# Nanobody variants against the phage gp6-like head-tail connector protein

Target, phage gp6-like head-tail connector protein: MVVTLKEAKQYLRVDSSDEDESIVQFMCTAECLILDVSRRSAEELEAYEDIVRTAELYAIAYLYEHREEANHRAMTETLKYLLFSVRKEAF

Starting nanobody, numbered sequentially along the chain: EVQLLESGGGEVQPGGSLRLSCAASGFTFRYDFMSWYRQAPGKQREWVSTIRARGITYYAESVKGRFTISRDNAKNTLYLQMSSLRAEDTAVYYCAKLEVPDGGSSYGGPLKFYWGQGTLVTVKP

Predicted structure:
């Protein structure tokens, strides 16, 4: 994925390392969700850097604000819209 | 089925080193990020380090410069090289993998980790 820890922290307006554990977890979770929604490998997604960056930052910010919710359906639906042009077609 | 098995724990003197291993099976290891966590007696499980599929690494502040996470995709094995060990590093160490969501369904449930059974590291006082 294309988002660095520094970029994620800048996007979230976090200036300290106190939340690095959580933010790294959100970055990695966002990557897994994007791979799942797009049905593409990390290698295939390199061709779609701008769209992937937007989707990754969105998911990180969503998880940062909603980390304890049992249901992240709104996030997943938005990721589907953001990644529509990237998604690998299934038959 | 996803299986994770940690090994390499033991007793060590302060300032010593240990290398932990996590043998992984039941998934395509080279595509996933992997993490180490630890839990000291009476404390919550805490994050130690994460390595992404492409080898980018992250560390908790308490272990930066002392611990190195690595992976061997040919052997489906995750490693944690620990050095300059201190008494506060005494804990059960777990490797962890995130459950991969199904991209063909409406993903909305809670995120879940798979955990190994853990390996004990004791740094003598």
């Amino acid at each position: 994925m294309v988002v660095t820890l520094k970029e994620a922290k800048q996007y979230l307006r976090v200036d300290s390392s106190d939340e690095d554990e959580s933010i790294v977890q959100f970055m990695c979770t966002a990557e897994c969700l994007i791979l799942d929604v797009s049905r593409r490998s990390a290698e295939e997604l390199e061709a779609y850097e701008d769209i992937v960056r937007t989707a990754e930052l969105y998911a990180i910010a969503y998880l940062y604000e909603h980390r304890e919710e049992a249901n992240h359906r709104a996030m997943t639906e938005t990721l589907k819209y953001l990644l529509f042009s990237v998604r690998k077609e299934a038959f | 089925e996803v299986q994770l098995l940690e090994s390499g724990g033991g007793e060590v003197q302060p300032g010593g080193s240990l290398r932990l291993s996590c043998a992984a099976s039941g998934f395509t290891f080279r595509y996933d990020f992997m993490s180490w966590y630890r839990q000291a007696p009476g404390k919550q499980r805490e994050w130690v380090s994460t390595i992404r599929a492409r080898g980018i690494t992250y560390y908790a502040e308490s272990v930066k410069g002392r611990f190195t996470i690595s992976r061997d995709n040919a052997k489906n094995t995750l490693y944690l090289q620990m050095s300059s060990l201190r008494a506060e590093d005494t804990a059960v160490y777990y490797c962890a993998k995130l459950e991969v969501p199904d991209g063909g369904s409406s993903y909305g449930g809670p995120l879940k980790f798979y955990w190994g059974q853990g390996t004990l590291v004791t740094v003598k006082p």

All structures and outcomes here were computed, and none was measured.

## The CDR3 and CDR2 loops

Candidate 1, Ser106→Asp/Tyr107→Asn/Gly109→His, was predicted to tie with the starting nanobody on binding. These CDR3 residues had only grazed the target between Ala70 and Arg73. Asp106 and His109 remained peripheral and Asn107 made no lasting contact, so there was probably little to gain or lose. The start remained the working design.

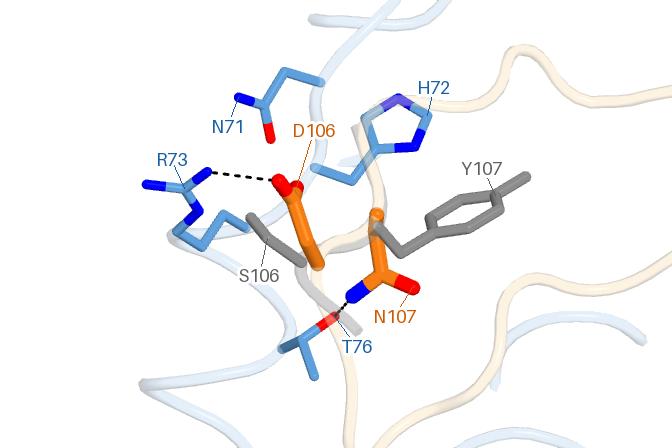
Tyr107→Asn and Ser106→Asp near target Asn71, His72 and Arg73, with the old binder laid onto the new pose, old side chains gray, new ones orange and target residues blue. Here and below, any dashes link polar atoms that lie close in one sampled model; a bond that most other predictions lack is treated as absent in the text.

Candidate 2, Arg52→Ser/Gly103→Leu, made for a far better predicted binder and became the working design. In CDR2, Arg52 had formed salt bridges with target Glu31 and Glu56, whereas Ser52 hydrogen-bonded to Glu31. In CDR3, Gly103 had offered only a backbone hydrogen bond to target Asp36, while Leu103 nestled against Leu33, Asp36, Val37 and Thr76. The pose shifted, bringing binder Arg54 against target Met1 and Glu31. Burying a partly nonpolar patch under leucine plausibly helped, though neither swap was tested alone.

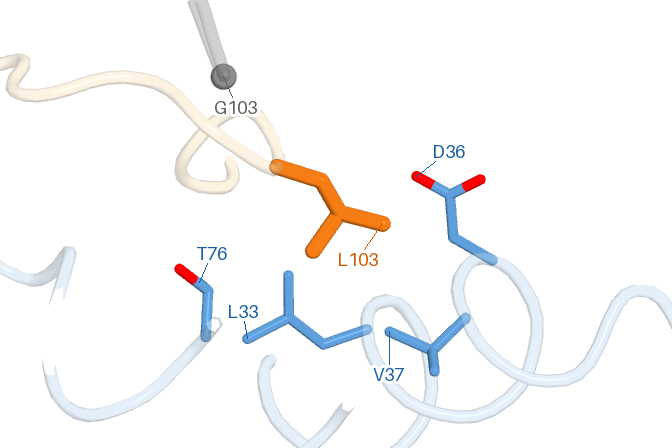
Gly103→Leu with target Leu33, Asp36, Val37 and Thr76, the old binder laid onto the new pose.

For candidate 3, Arg54→Ser/Gly104→Arg/Gly108→Leu, the direction of predicted binding was upward, and all three swaps were carried forward. Arg54 had lain against target Met1 and Ala42 and formed a salt bridge with Glu31. Ser54 hydrogen-bonded to Glu31 through both backbone and side chain, and the backbone of binder Ala53 joined in. This suggests that small residues let CDR2 close around the carboxylate. Binder Ile56 also reached target Met1, and Leu108 traded a backbone bond with target Ala70 for packing against Asn71. Position 104 stayed out of steady contact.

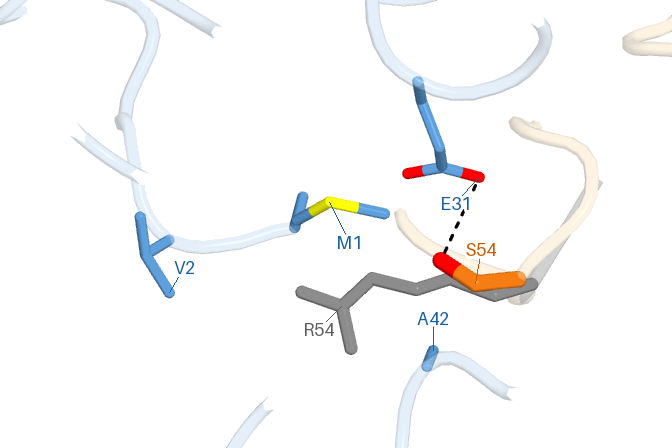
Arg54→Ser with target Met1, Val2, Glu31 and Ala42.

According to the prediction, candidate 4, Leu103→Trp/Ser106→Gln/Gly109→Ile, was about as good at holding the target as the working design, which was kept. Trp103 covered much of leucine's patch, losing target Leu33 but reaching Lys80 and hydrogen-bonding to Asp36, so the site appeared to have room for a larger hydrophobic group. Gln106 stayed marginal, and Ile109 lost glycine's backbone bond with target Ala70.

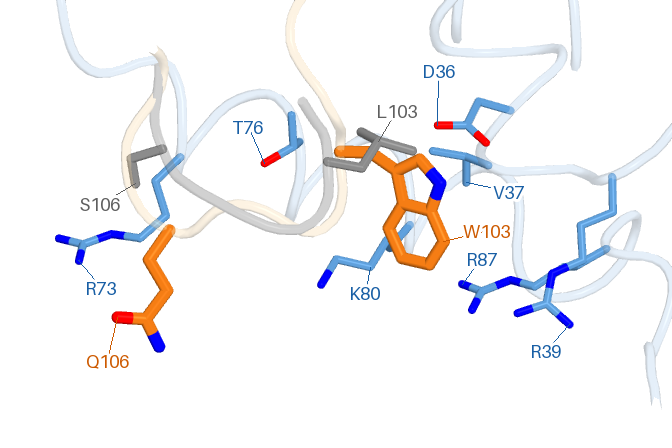
Leu103→Trp and Ser106→Gln with target Asp36, Val37, Arg73, Thr76 and Lys80.

## Along the target helix from Asp20 to Val37

Against the working design, candidate 5, Tyr58→Phe/Pro101→Asn/Tyr107→Phe, likely tied on predicted binding and was set aside. Phe58 kept tyrosine's contacts with target Leu5, Val24, Met27 and Cys28 and added Met1, suggesting that the ring mattered more than the hydroxyl on this nonpolar surface. Asn101 gave up proline's contact with target Leu33, and position 107 still only skimmed the target.

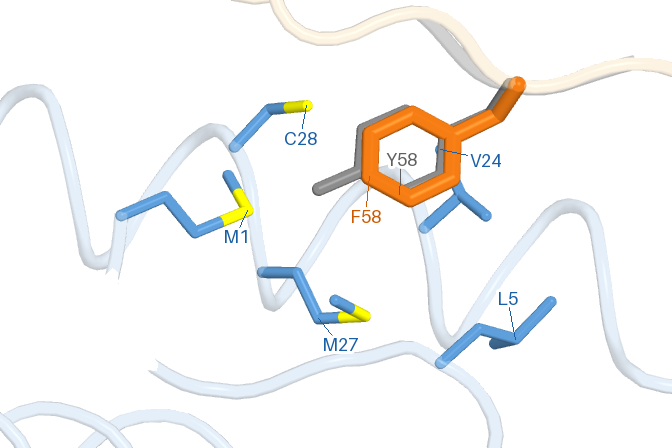
Tyr58→Phe with target Met1, Leu5, Val24, Met27 and Cys28.

Candidate 6, Phe33→Leu/Leu103→Pro, made for a worse binder as modelled and was dropped. Phe33 in CDR1 had rested on target Cys28 and Thr29, but leucine reached only Cys28. Pro103 touched target Thr76 and bonded to it through the backbone, yet left Leu33, Asp36 and Val37. Reduced packing at either site could explain the decline.

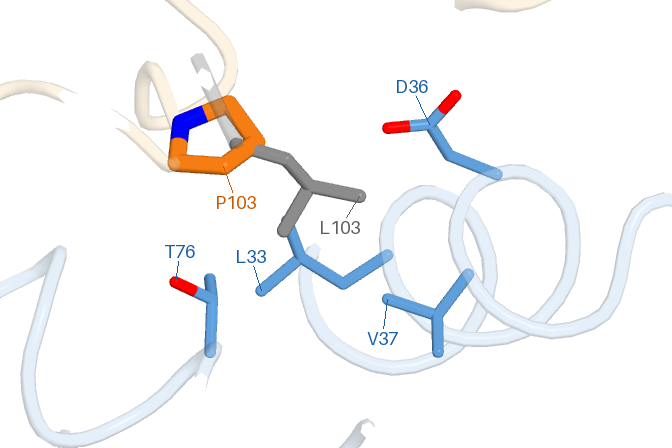
Leu103→Pro with target Leu33, Asp36, Val37 and Thr76.

With candidate 7, Phe33→Trp/Tyr107→Ile, computed binding moved downward, and the working design stood. Trp33 spread over target Val24, Met27, Cys28 and Glu31 and hydrogen-bonded to Glu31. The pose shifted, and binder Ser52 and the backbones of Ala53 and Ser54 lost their own bonds to that glutamate. Ile107 was as peripheral as the tyrosine, so the likelier cause was the bulky indole displacing CDR2.

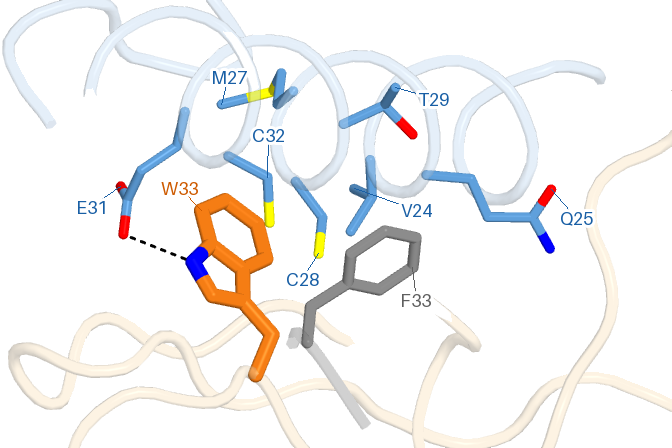
Phe33→Trp with target Val24, Met27, Cys28, Thr29 and Glu31.

According to the prediction, candidate 8, Ala53→Leu/Ser54→His/Tyr107→Thr, was worse at holding the target, and it was not kept. Leu53 lay against target Glu31, Cys32 and Leu35, His54 against Ala42, and Thr107 gained packing and a backbone bond with His72. However, binder positions 52 to 54 all lost their hydrogen bonds to target Glu31. The added surface apparently did not repay that loss.

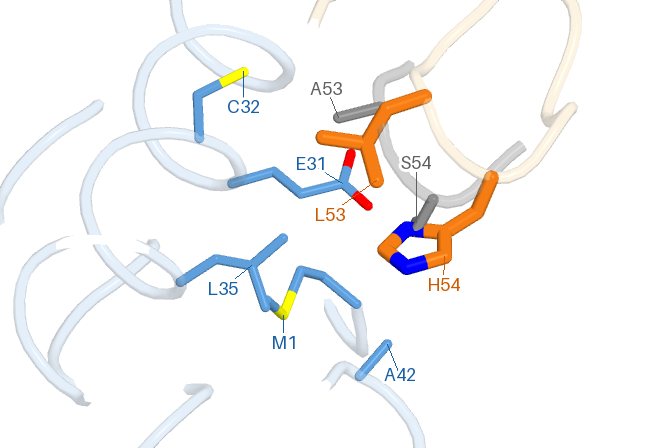
Ser54→His and Ala53→Leu with target Met1, Glu31, Cys32, Leu35 and Ala42.

## CDR3 between target Thr29 and His72

Candidate 9, Leu98→Thr/Val100→Ile/Gly109→Trp, was expected to tie with the working design on binding and was not adopted. Trp109 replaced glycine's backbone bond to target Ala70 with packing against Phe26, Arg67 and His72 and a bond to the Arg67 backbone. Position 98 stayed marginal. Ile100 lost valine's contact with target Leu33, and binder Tyr37 lost its hydrogen bond to target Gln25, so gains and losses may have cancelled.

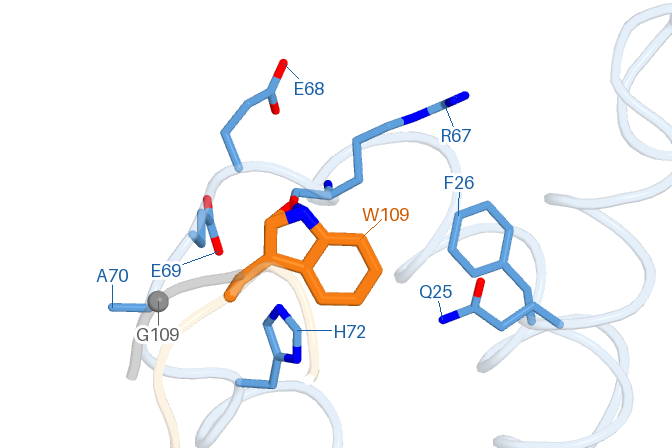
Gly109→Trp with target Phe26, Arg67, Ala70 and His72.

Candidate 10, Phe33→Tyr/Leu98→Thr/Pro101→Trp, made for an essentially unchanged binder in the prediction, so the working design stayed. Tyr33 kept a ring on target Cys28 while exchanging Thr29 for Gln25, and Thr98 made no steady contact. Where Pro101 had met only target Leu33, tryptophan also reached Thr29, Leu63, His72 and Met75. The contacts do not explain why this broader footprint brought no gain.

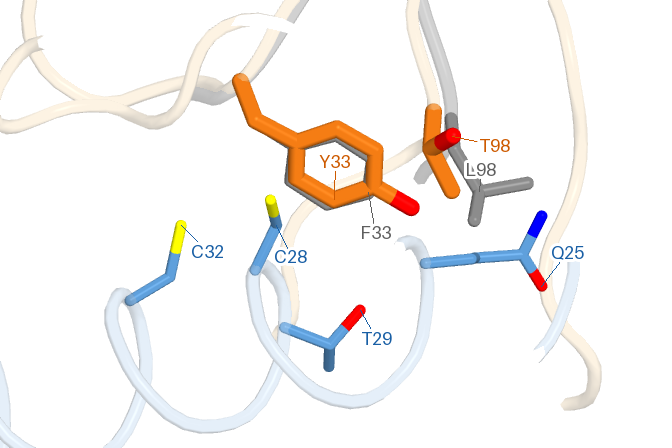
Phe33→Tyr and Leu98→Thr with target Gln25, Cys28, Thr29 and Cys32.

For candidate 11, Tyr31→Asn/Ser52→Thr/Val100→Phe, predicted binding went sharply downward, and the swaps were discarded. Asn31 lost a glancing contact with target Cys32, and Phe100 sat on target Thr29 and Cys32 instead of Cys32 and Leu33. Thr52 kept a hydroxyl but no longer bonded to target Glu31, and neither did the backbone of binder Ala53. Even an added methyl group may crowd this turn, although the other swaps could share the blame.

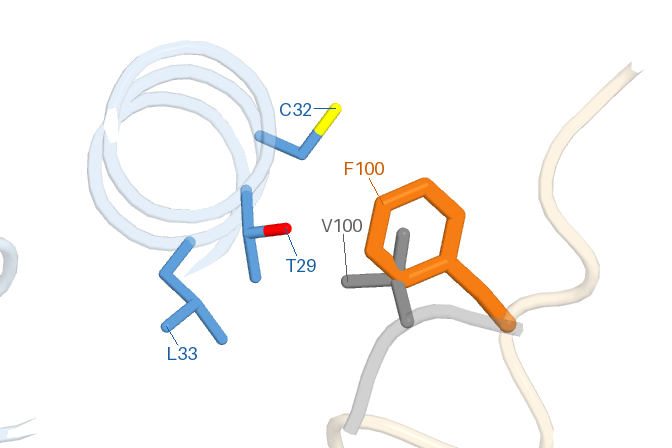
Val100→Phe with target Thr29, Cys32 and Leu33.

As modelled, candidate 12, Ile56→Leu/Leu108→Val, was no clearly better or worse at holding the target and was left aside. Leu56 touched target Met1 as isoleucine had, and Val108 exchanged packing against target Asn71 for a backbone bond with Ala70. Both sites seemed to tolerate a change of aliphatic shape.

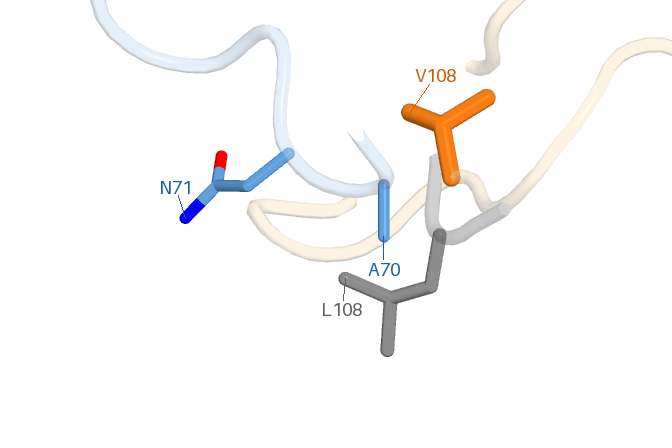
Leu108→Val with target Ala70 and Asn71.

Against the working design, candidate 13, Ser52→His/Gly109→Trp, was predicted to lose heavily on binding and was dropped. His52 pressed against target Met1 and Glu31 and still hydrogen-bonded to the glutamate, but binder Ala53 and Ser54 lost their bonds to it. Trp109 again left target Ala70 for Phe26 and Arg67. Since that swap had been part of a tie in candidate 9, suspicion falls on histidine prying CDR2 away.

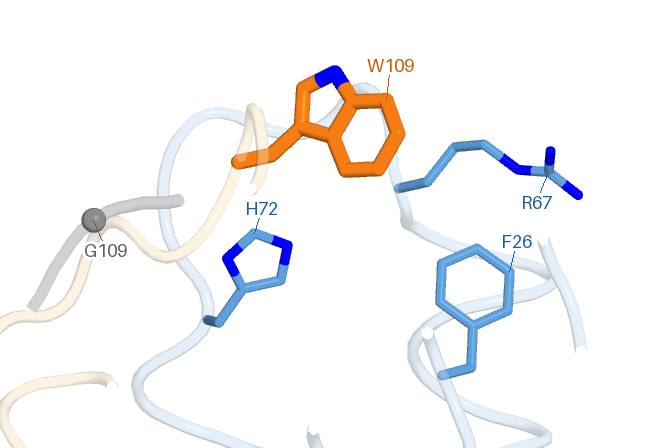
Gly109→Trp with target Phe26, Arg67 and His72, the old binder laid onto the new pose.

Candidate 14, Ser105→Gly/Leu108→Arg/Phe113→Trp, made for a better predicted binder and became the working design. Unlike serine, Gly105 brushed target Asn71, His72, Arg73 and Thr76. Arg108 gave up packing against target Asn71 and only grazed Ala70, while Trp113 lay on target Gln25 as phenylalanine had. Binder Leu103 lost its contact with target Leu33. These contacts offer no clear reason for the gain.

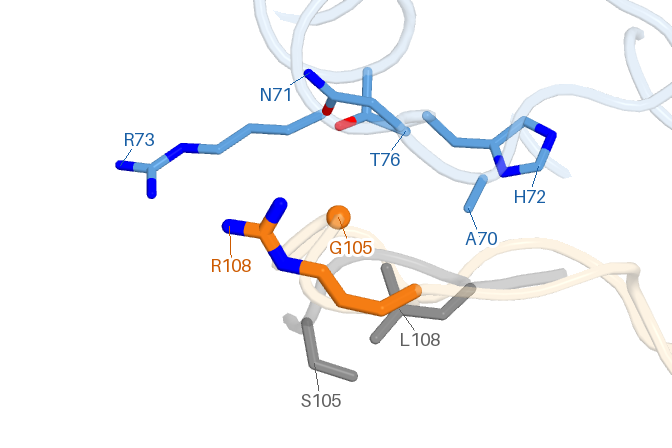
Leu108→Arg and Ser105→Gly with target Ala70, Asn71, His72, Arg73 and Thr76.

## The target patch at Asp36, Val37 and Thr76

With candidate 15, Phe33→Ala/Leu103→Ser, the computed direction of binding was downward, and neither swap was kept. Ala33 retained target Cys28 but not Thr29. Leu103 had covered target Asp36 and Val37, with backbone bonds to Thr76 and Lys80, whereas serine bonded to Asp36 and touched Thr76. Hydrogen bonding to target Gln25 also passed from binder Tyr37 to Ser35 and Thr50. As in candidate 6, shrinking both side chains probably sacrificed useful packing.

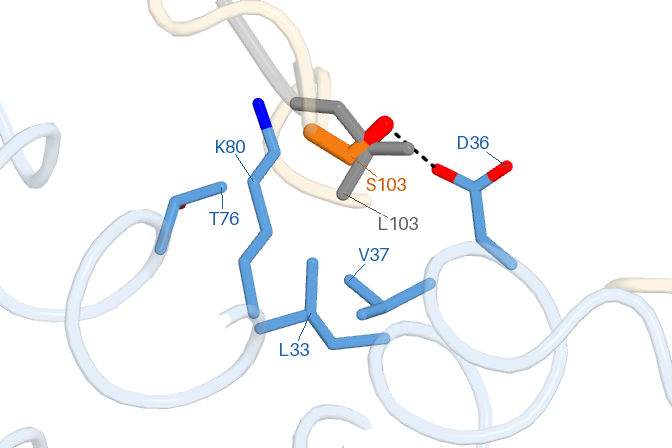
Leu103→Ser with target Asp36, Val37, Thr76 and Lys80.

According to the prediction, candidate 16, Ser54→Tyr/Leu103→His, was far worse at holding the target, and it was rejected. Tyr54 lay across target Met1, Glu31, Leu35 and Ala42 without serine's hydrogen bonds to Glu31. His103 bonded to and rested on target Asp36 but lost Val37, Thr76 and Lys80. Two apparent anchors were disturbed together, so their shares cannot be separated.

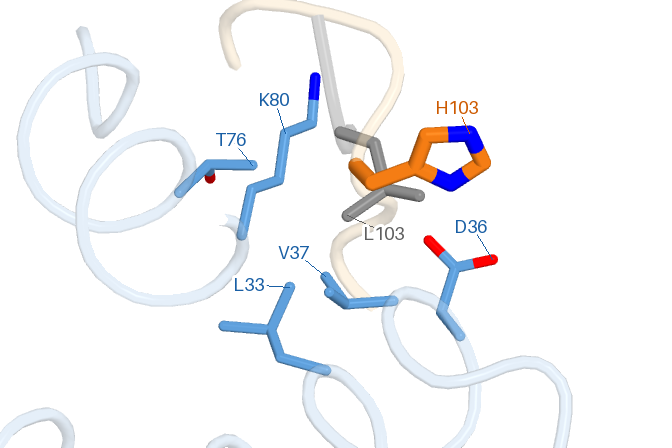
Leu103→His with target Asp36, Val37, Thr76 and Lys80.

Candidate 17, Ser52→Tyr/Tyr58→Phe/Leu103→Tyr, was predicted to lose by a wide margin on binding, leaving the working design in place. Its position on the target was too uncertain for new contacts to be read. Phe58 had been tolerated in candidate 5 and a large ring at 103 in candidate 4, which tentatively points to Tyr52 being too bulky where serine had bonded to target Glu31.

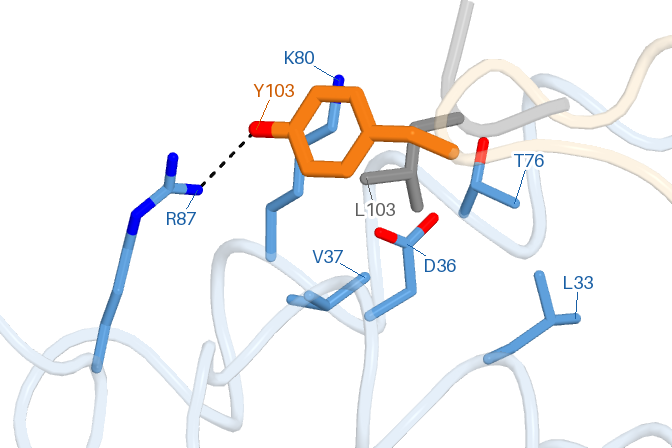
Leu103→Tyr with target Asp36, Val37, Thr76, Lys80 and Arg87.

## The whole interface

Candidate 14 was the best overall, with a confidently modelled interface and far better predicted binding than the start. It differed from the start by Arg52→Ser/Arg54→Ser/Gly103→Leu/Gly104→Arg/Ser105→Gly/Gly108→Arg/Phe113→Trp.

Final sequence: EVQLLESGGGEVQPGGSLRLSCAASGFTFRYDFMSWYRQAPGKQREWVSTISASGITYYAESVKGRFTISRDNAKNTLYLQMSSLRAEDTAVYYCAKLEVPDLRGSYRGPLKWYWGQGTLVTVKP

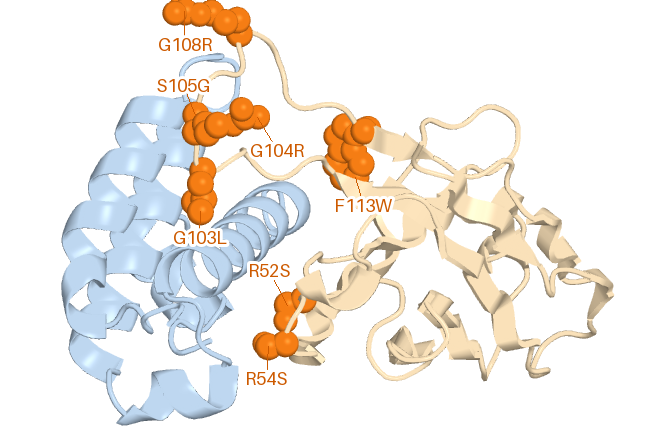
The whole final complex, with the target pale blue, the binder pale orange and side chains that differ from the start as orange spheres.

Because swaps always came in groups, the preferences at single positions are inferences. Most consistently, the predictions favored a compact CDR2 turn of Ser52, Ala53 and Ser54 donating hydrogen bonds to target Glu31. They also favored a substantial hydrophobic residue at binder position 103 over target Asp36 and Val37, with leucine and tryptophan faring alike. Binder position 33 did best with phenylalanine or tyrosine against target Cys28.

Around these, binder Tyr37, Trp47, Thr50, Tyr58 and Trp113 lined the target helix from Asp20 to Cys28, mostly with aromatic rings, though the first three were never varied. Nonpolar Ile56 covered target Met1, and Val100 and Pro101 met target Leu33. Binder positions 106 to 109 accepted varied chemistry, and extra contacts there did not reliably help.

The predictions favored avoiding anything larger than serine at binder positions 52 and 54, even an arginine able to form a salt bridge. Designs also fared worse with leucine at 53, with alanine, leucine or tryptophan at 33, and with glycine, proline, serine, histidine or tyrosine at 103. Added packing never made up for a broken hydrogen-bond network around target Glu31.